User: The target is Glycosyl transferase family 28 C-terminal domain-containing protein, from Archaea.

Target sequence: MKIFATLGTHPQPMDRLLEKLDELAGKGRLGKESDLFAQTGSCTHHPINFESKALLEARELEQRIKWADLVISHGGAGSIIHALRLKKKLIVVPRLERFGEHTDSHQVELAKAMERENKAIVVYGMDRLEQAIKDAAKFKPNLDSTRKDLVKAVKACLGPKGLGYGLGCGLG

Starting minibinder: GIVRFRFETIVEDEDGNVHQVVFTVDVDADDLGDPDFDDDVERDIDRGLARALRAQGIPLESDEAVRNIPVFLVNHEGVYNN

The predicted pose of the binder on its target:
């Protein structure tokens, strides 16, 4: 399974994810014949069990997403939406303020929406990452984003029984 | 009553720059039975996206030029009492 992991380009590092991926790769727990590449951004950990690069240009990033069977993203909207546009299986590990990783609440809100819509698997703690990677092999994401599907989601939020169902229905 | 829906997307311009775009559409729940409701909401989504893109300096030939850009519904909230 080809895995592309991106920690983004935010100046605060997200070493907890990179270190966990390096640990799992070194223990052979990513599955047989797994191939992992990571965009490490500002992380200070230097992985020893897979190839990495701190920054990817836009073309390189798109090529890595196309190459991947699974994308693991730090929760930035750019990487999430890129993966969904290219119809990739997606694990989102949102940056969390309690780890000093980010102060932007939009990433957590987007991650929650992707989980509710069954567009991605969301992982908050590194103890869940290995199981999420295993679950990703059988994960069937909802990749619909047409205007008609958006209208269906809107209507589901407006109906008497629809406020807890439907694509894109969130809690405010 | 009015419900405010928040949408997000990403676009790449001709220079390869990536733009994160957030916009809202207000929908009156009382209009749900209107025969034009679906078309009106689709149009309002496209207009909201086009407005947001122009505000970021991305030129558009028309509001309909954004029709094929994927957009994701993030959340909704009540704006007025129902």

Reply: Every structure described here, and every gain, loss or tie in binding, is computed rather than measured.

User: After V74I in the first trial, how well does the binder bind?

Reply: Probably about as well as before, so the starting design remains the current lead. In the binder's third strand, Val74 grazes target Leu110 and Ala113, while Ile74 grazes Ala113 and Arg116. The pose shifts, bringing binder Phe72 against target Met114 without evident benefit.

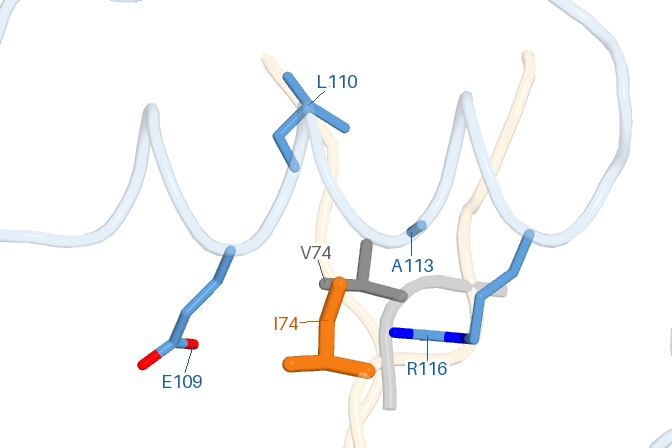
V74I, with the old side chain gray, the new one orange, and target Glu109, Leu110, Ala113 and Arg116 blue. Each close-up shows one of several predicted models, with close polar atoms joined by dashes; the text goes by what most predictions agree on, which may be fewer bonds.

User: Is binding stronger or weaker with F7N?

Reply: Neither; it is predicted to be about equal, and the change is dropped. Both side chains on the first strand rest against target Leu150. As the pose moves, binder Glu12 gains a salt bridge to target Arg85 while the binder's first helix loses some packing, perhaps an even trade.

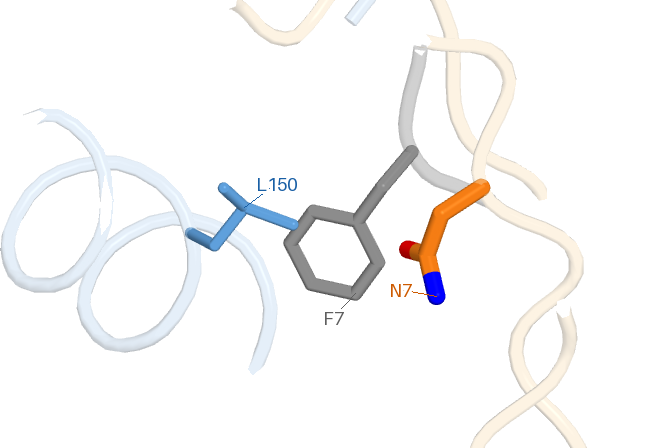
F7N beside target Leu150, with the old binder laid onto the new pose.

User: Is combining F5Y, T9A, L73F and N75D bad news for binding?

Reply: Yes, predicted binding falls, so the current lead stays. Previously, binder Phe5 packs against target Val154, Cys157 and Leu158, and binder Leu73 against target Ala153. The variant has no reliable pose. A hydroxyl or extra bulk may fit that hydrophobic surface poorly, but no change is isolated.

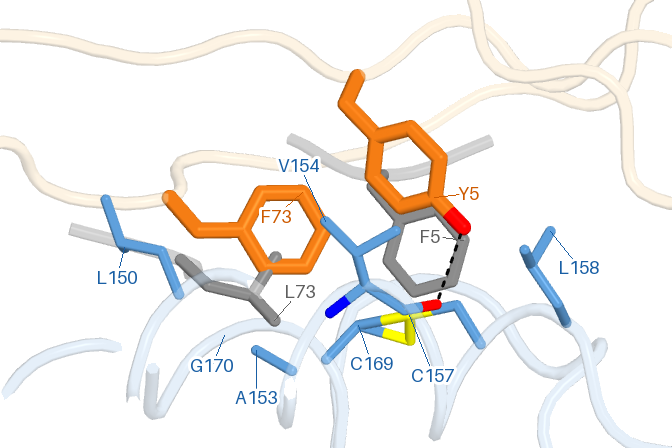
L73F and F5Y near target Ala153, Val154, Cys157 and Leu158.

User: How well does it bind after R6E, V66Y and L73Y?

Reply: Less well, by prediction, and none is kept. In the current lead, binder Arg6 skims target His106, the binder's Val66 backbone hydrogen-bonds to target Arg147, and binder Leu73 meets target Ala153. The variant cannot be placed confidently, so its contacts offer no explanation.

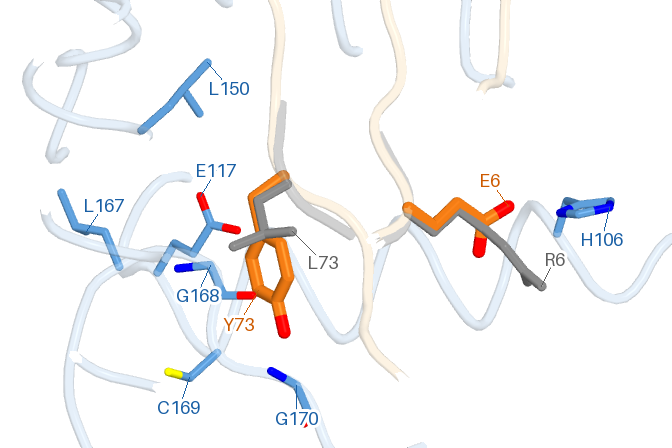
L73Y and R6E laid onto the earlier pose, near target His106, Glu117, Leu150 and Cys169.

User: Stronger or weaker with Q20E?

Reply: Stronger, the prediction says, and this becomes the current lead. On the second strand, Gln20 lightly touches target Ala77, and Glu20 lightly touches target Gly78. The change adds negative charge at similar size, but such faint contacts do not explain the gain.

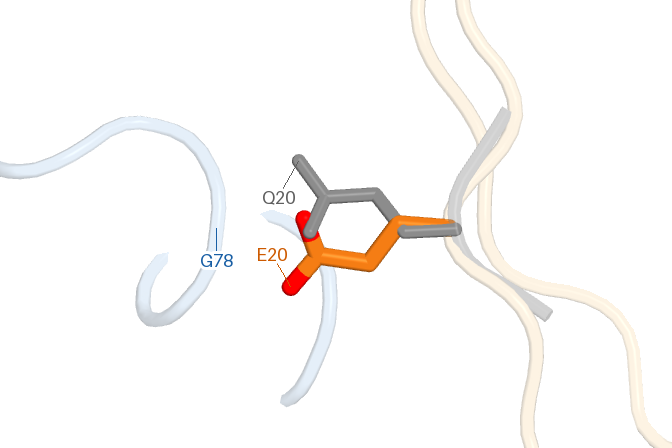
Q20E beside target Gly78, with the old binder laid onto the new pose.

User: Is F7Y bad news?

Reply: Neither good nor bad for predicted binding, so the current lead stands. Binder Phe7 packs against target Leu150, whereas Tyr7, with its added hydroxyl, only brushes Leu150 and Val154. Together with F7N, this suggests a tolerant position.

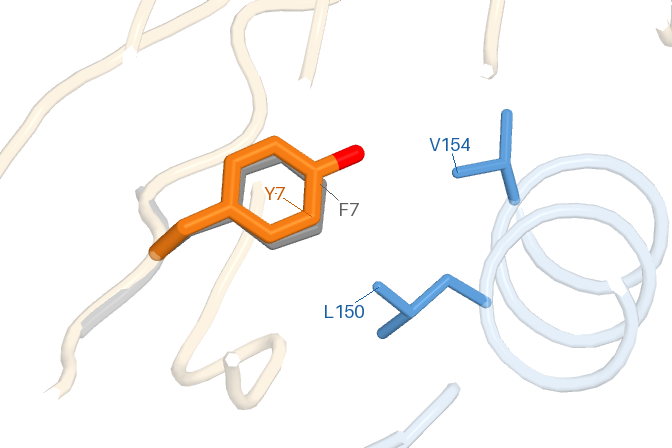
F7Y beside target Leu150 and Val154.

User: With Glu20 in place, how well does the binder bind after V74I?

Reply: About as well as before, by prediction, so valine stays. Binder Val74 grazes target Leu110 and Leu171; Ile74 grazes target Ile81 and Leu110. The extra carbon apparently finds no substantial packing.

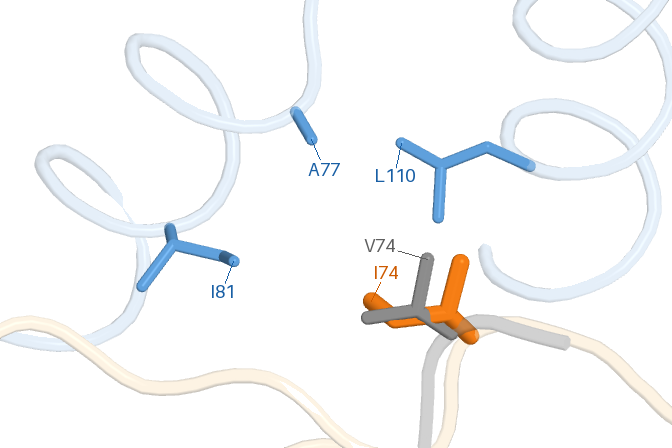
V74I near target Ala77, Ile81 and Leu110.

User: Does D63E make binding stronger or weaker?

Reply: Neither, as modelled, and it is not carried forward. This position in the binder's second helix keeps its negative charge and has no persistent target contact either way.

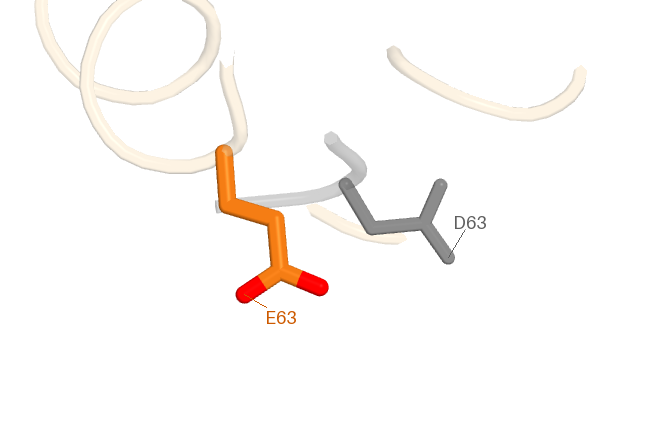
D63E, with no target residue close enough to draw.

User: Are F7Y, E8I and V74I together bad news?

Reply: No, predicted binding is far better, making this the current lead. Binder Tyr7 now packs against target Val154 as well as Leu150. On the first strand, Glu8 skims target Ala77 and Ile81, whereas Ile8 skims Ala77, His106 and Leu110. Binder position 74 goes from glancing contacts to packing against target Glu109, with a backbone hydrogen bond to Arg116. Elsewhere, binder Val22 gains packing with target His106, and binder Glu12 no longer sits near the like-charged target Glu62.

F7Y and V74I are each neutral alone, so the gain plausibly comes from E8I or from the changes cooperating. E8I has no trial of its own to settle that.

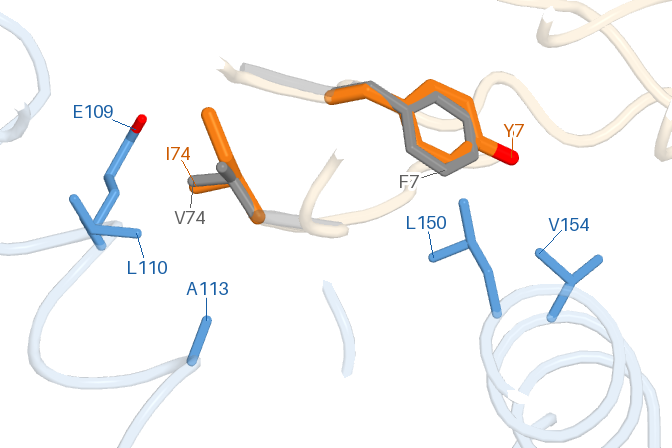
V74I and F7Y near target Glu109, Leu110, Leu150 and Val154, with the old binder laid onto the new pose.

User: How well does it bind after V71W, L73Y and E77I?

Reply: Far less well, by prediction, so these third-strand changes are dropped. Binder Val71 lies against target Arg147 and Leu150, but Trp71 merely grazes Arg85. Binder position 73 moves from target Ala153 to Ser145, and binder Ile77 gains target Ala113. The pose shifts, and binder Ile45 and Ile69 lose contacts with target Arg147. The larger rings may not fit the original arrangement.

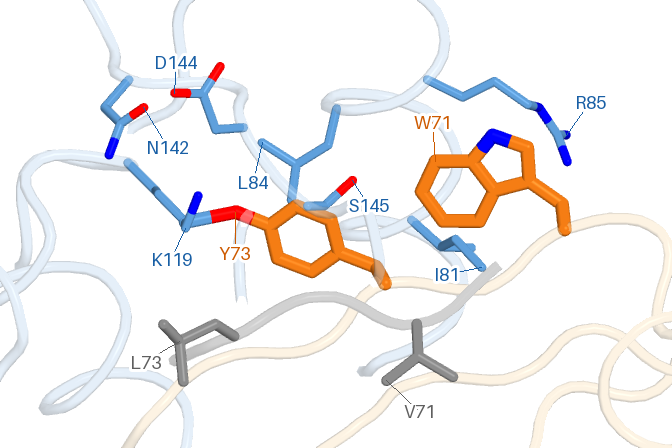
L73Y and V71W near target Leu84, Arg85 and Ser145, with the old binder laid onto the new pose.

User: Stronger or weaker with R6K, I8P, L49A and N75H?

Reply: Much weaker in the prediction, and the current lead holds. The original residues touch the target only lightly, and no dependable pose emerges for the variant. Proline lacks a backbone NH and might disrupt the first strand, though the other changes could contribute.

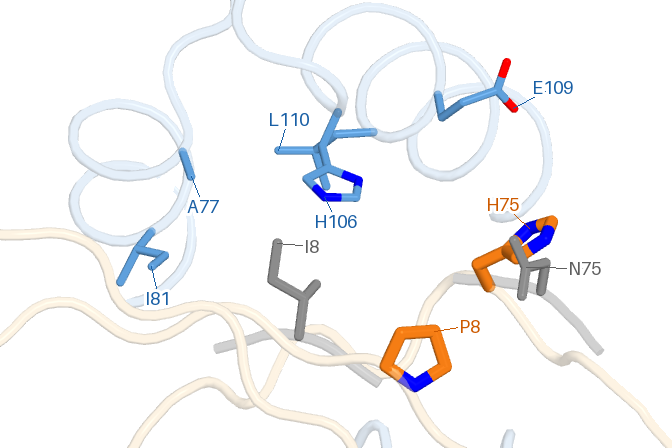
N75H and I8P near target Ala77, His106, Glu109 and Leu110.

User: Is the set I10W, D38P, L49F and R67V bad news?

Reply: Yes, expected binding is far worse, and the set is discarded. Beforehand, binder Ile10 nestles against target Ala77, Gly78 and Ile81, and binder Asp38 forms a salt bridge with target Lys155. The variant's placement is uncertain. Pro38 removes that charge and may distort the first helix, while Trp10 may be too bulky.

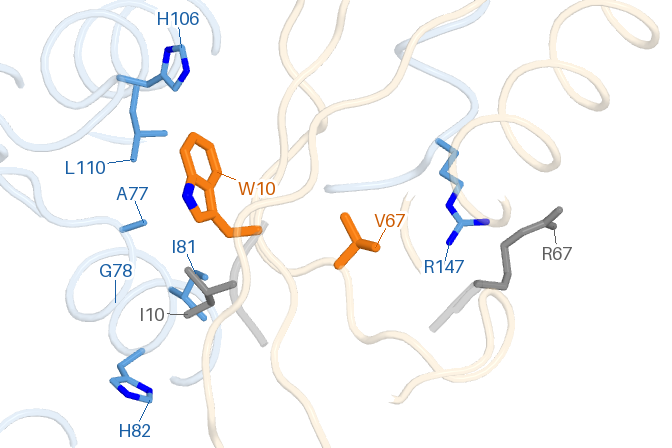
I10W and R67V near target Ala77, Gly78, Ile81 and Arg147.

User: After F5V, I10L, I74A and G78S, how well does it bind?

Reply: Far less well, as computed, so none is adopted. Binder Val5 only brushes target Val154, giving up phenylalanine's packing with Val154, Cys157 and Leu158. Binder Ala74 keeps the backbone bond to target Arg116 but loses Glu109. Binder Leu10 still packs around target Ile81 but loses the backbone bond to Arg85, and binder position 78 has no steady contact either way. Lost packing from the smaller side chains is a plausible cause.

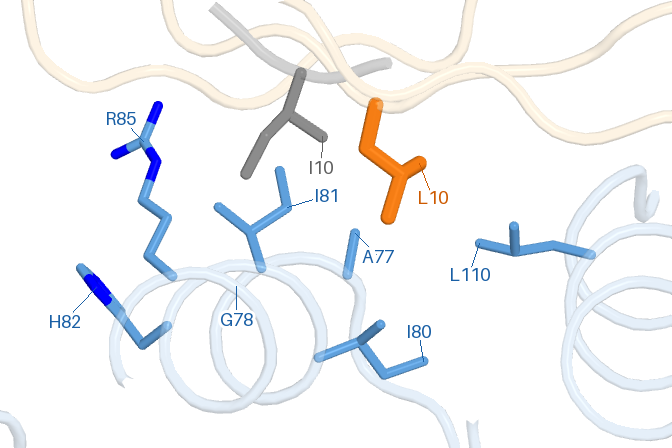
I10L among target Ala77, Ile80, Ile81, Arg85 and Leu110.

User: Stronger or weaker with Y80P?

Reply: Neither; predicted binding is about equal, and tyrosine stays. Neither residue, near the binder's C-terminus, holds a lasting target contact, which may be why proline is tolerated.

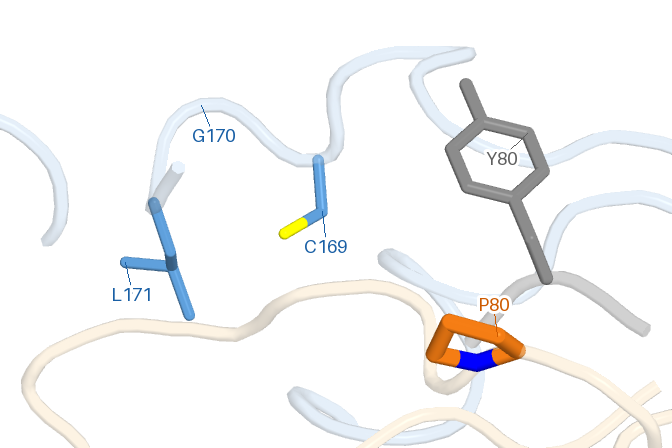
Y80P near target Cys169, Gly170 and Leu171.

User: Are D31L, L49V, R67P and N75G bad news?

Reply: No, predicted binding improves, and this becomes the current lead. In the second helix, binder Arg67 presses against the like-charged target Arg147; Pro67 only grazes it, possibly relieving repulsion. Binder loop position 31 still has no steady contact, position 49 still skims target Arg147, and position 75 trades a light touch on target Glu109 for Leu171.

Elsewhere, binder Arg6 gains a salt bridge to target Glu109, and binder Ile8 and Ile10 settle against target Leu110, while the first helix loses some packing. No single change can take the credit.

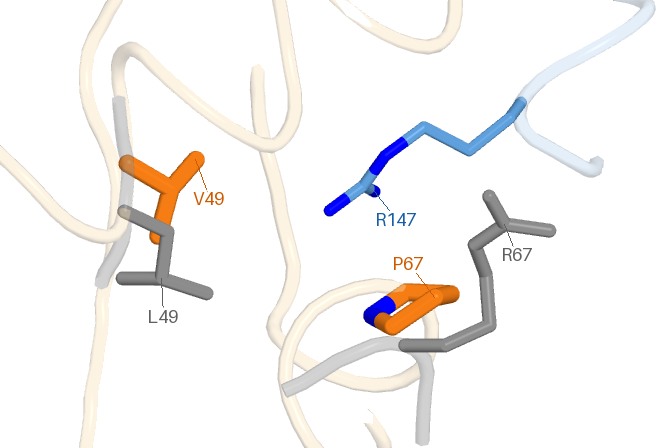
R67P and L49V beside target Arg147.

User: Which design is best overall?

Reply: The one carrying F7Y, E8I, Q20E, D31L, L49V, R67P, V74I and N75G. It is predicted to bind far better than the start, with a confidently modelled interface.

Final sequence: GIVRFRYITIVEDEDGNVHEVVFTVDVDADLLGDPDFDDDVERDIDRGVARALRAQGIPLESDEAVPNIPVFLIGHEGVYNN

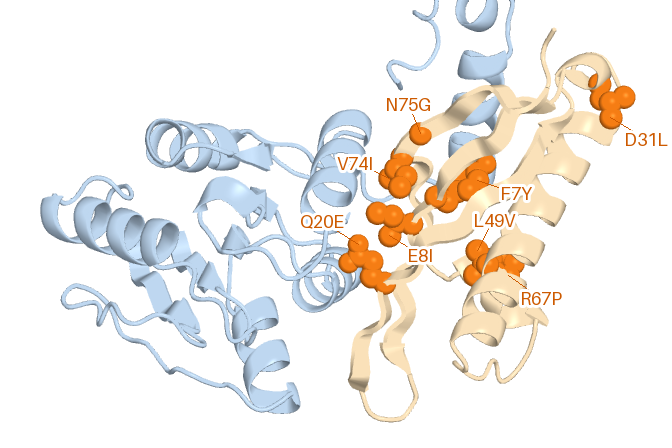
The final complex, with the target pale blue, the binder pale orange, and side chains that differ from the start as orange spheres.

User: What does this target want from a binder?

Reply: The predictions favor hydrophobic cover along the target helix from Leu150 to Leu158, supplied by binder Phe5, Leu32, Phe37, Val71 and Leu73. They also favor aliphatic side chains at binder positions 8, 10 and 74, facing the target surface around Ile81, His106, Glu109 and Leu110.

Complementary charges accompany this packing: binder Asp38, Asp46, Glu12 and Arg6 pair with target Lys155, Arg147, Arg85 and Glu109, respectively. The binder backbone at Val66 and Ile69 also holds target Arg147. Glutamate is favored over glutamine at binder position 20, while positions 7, 63 and 80 tolerate the single changes tried.

What to avoid is less certain, because every loss involves combined changes. The predictions disfavor sets that replace binder Phe5, put large rings at positions 10, 71 or 73, or introduce proline at 8 or 38.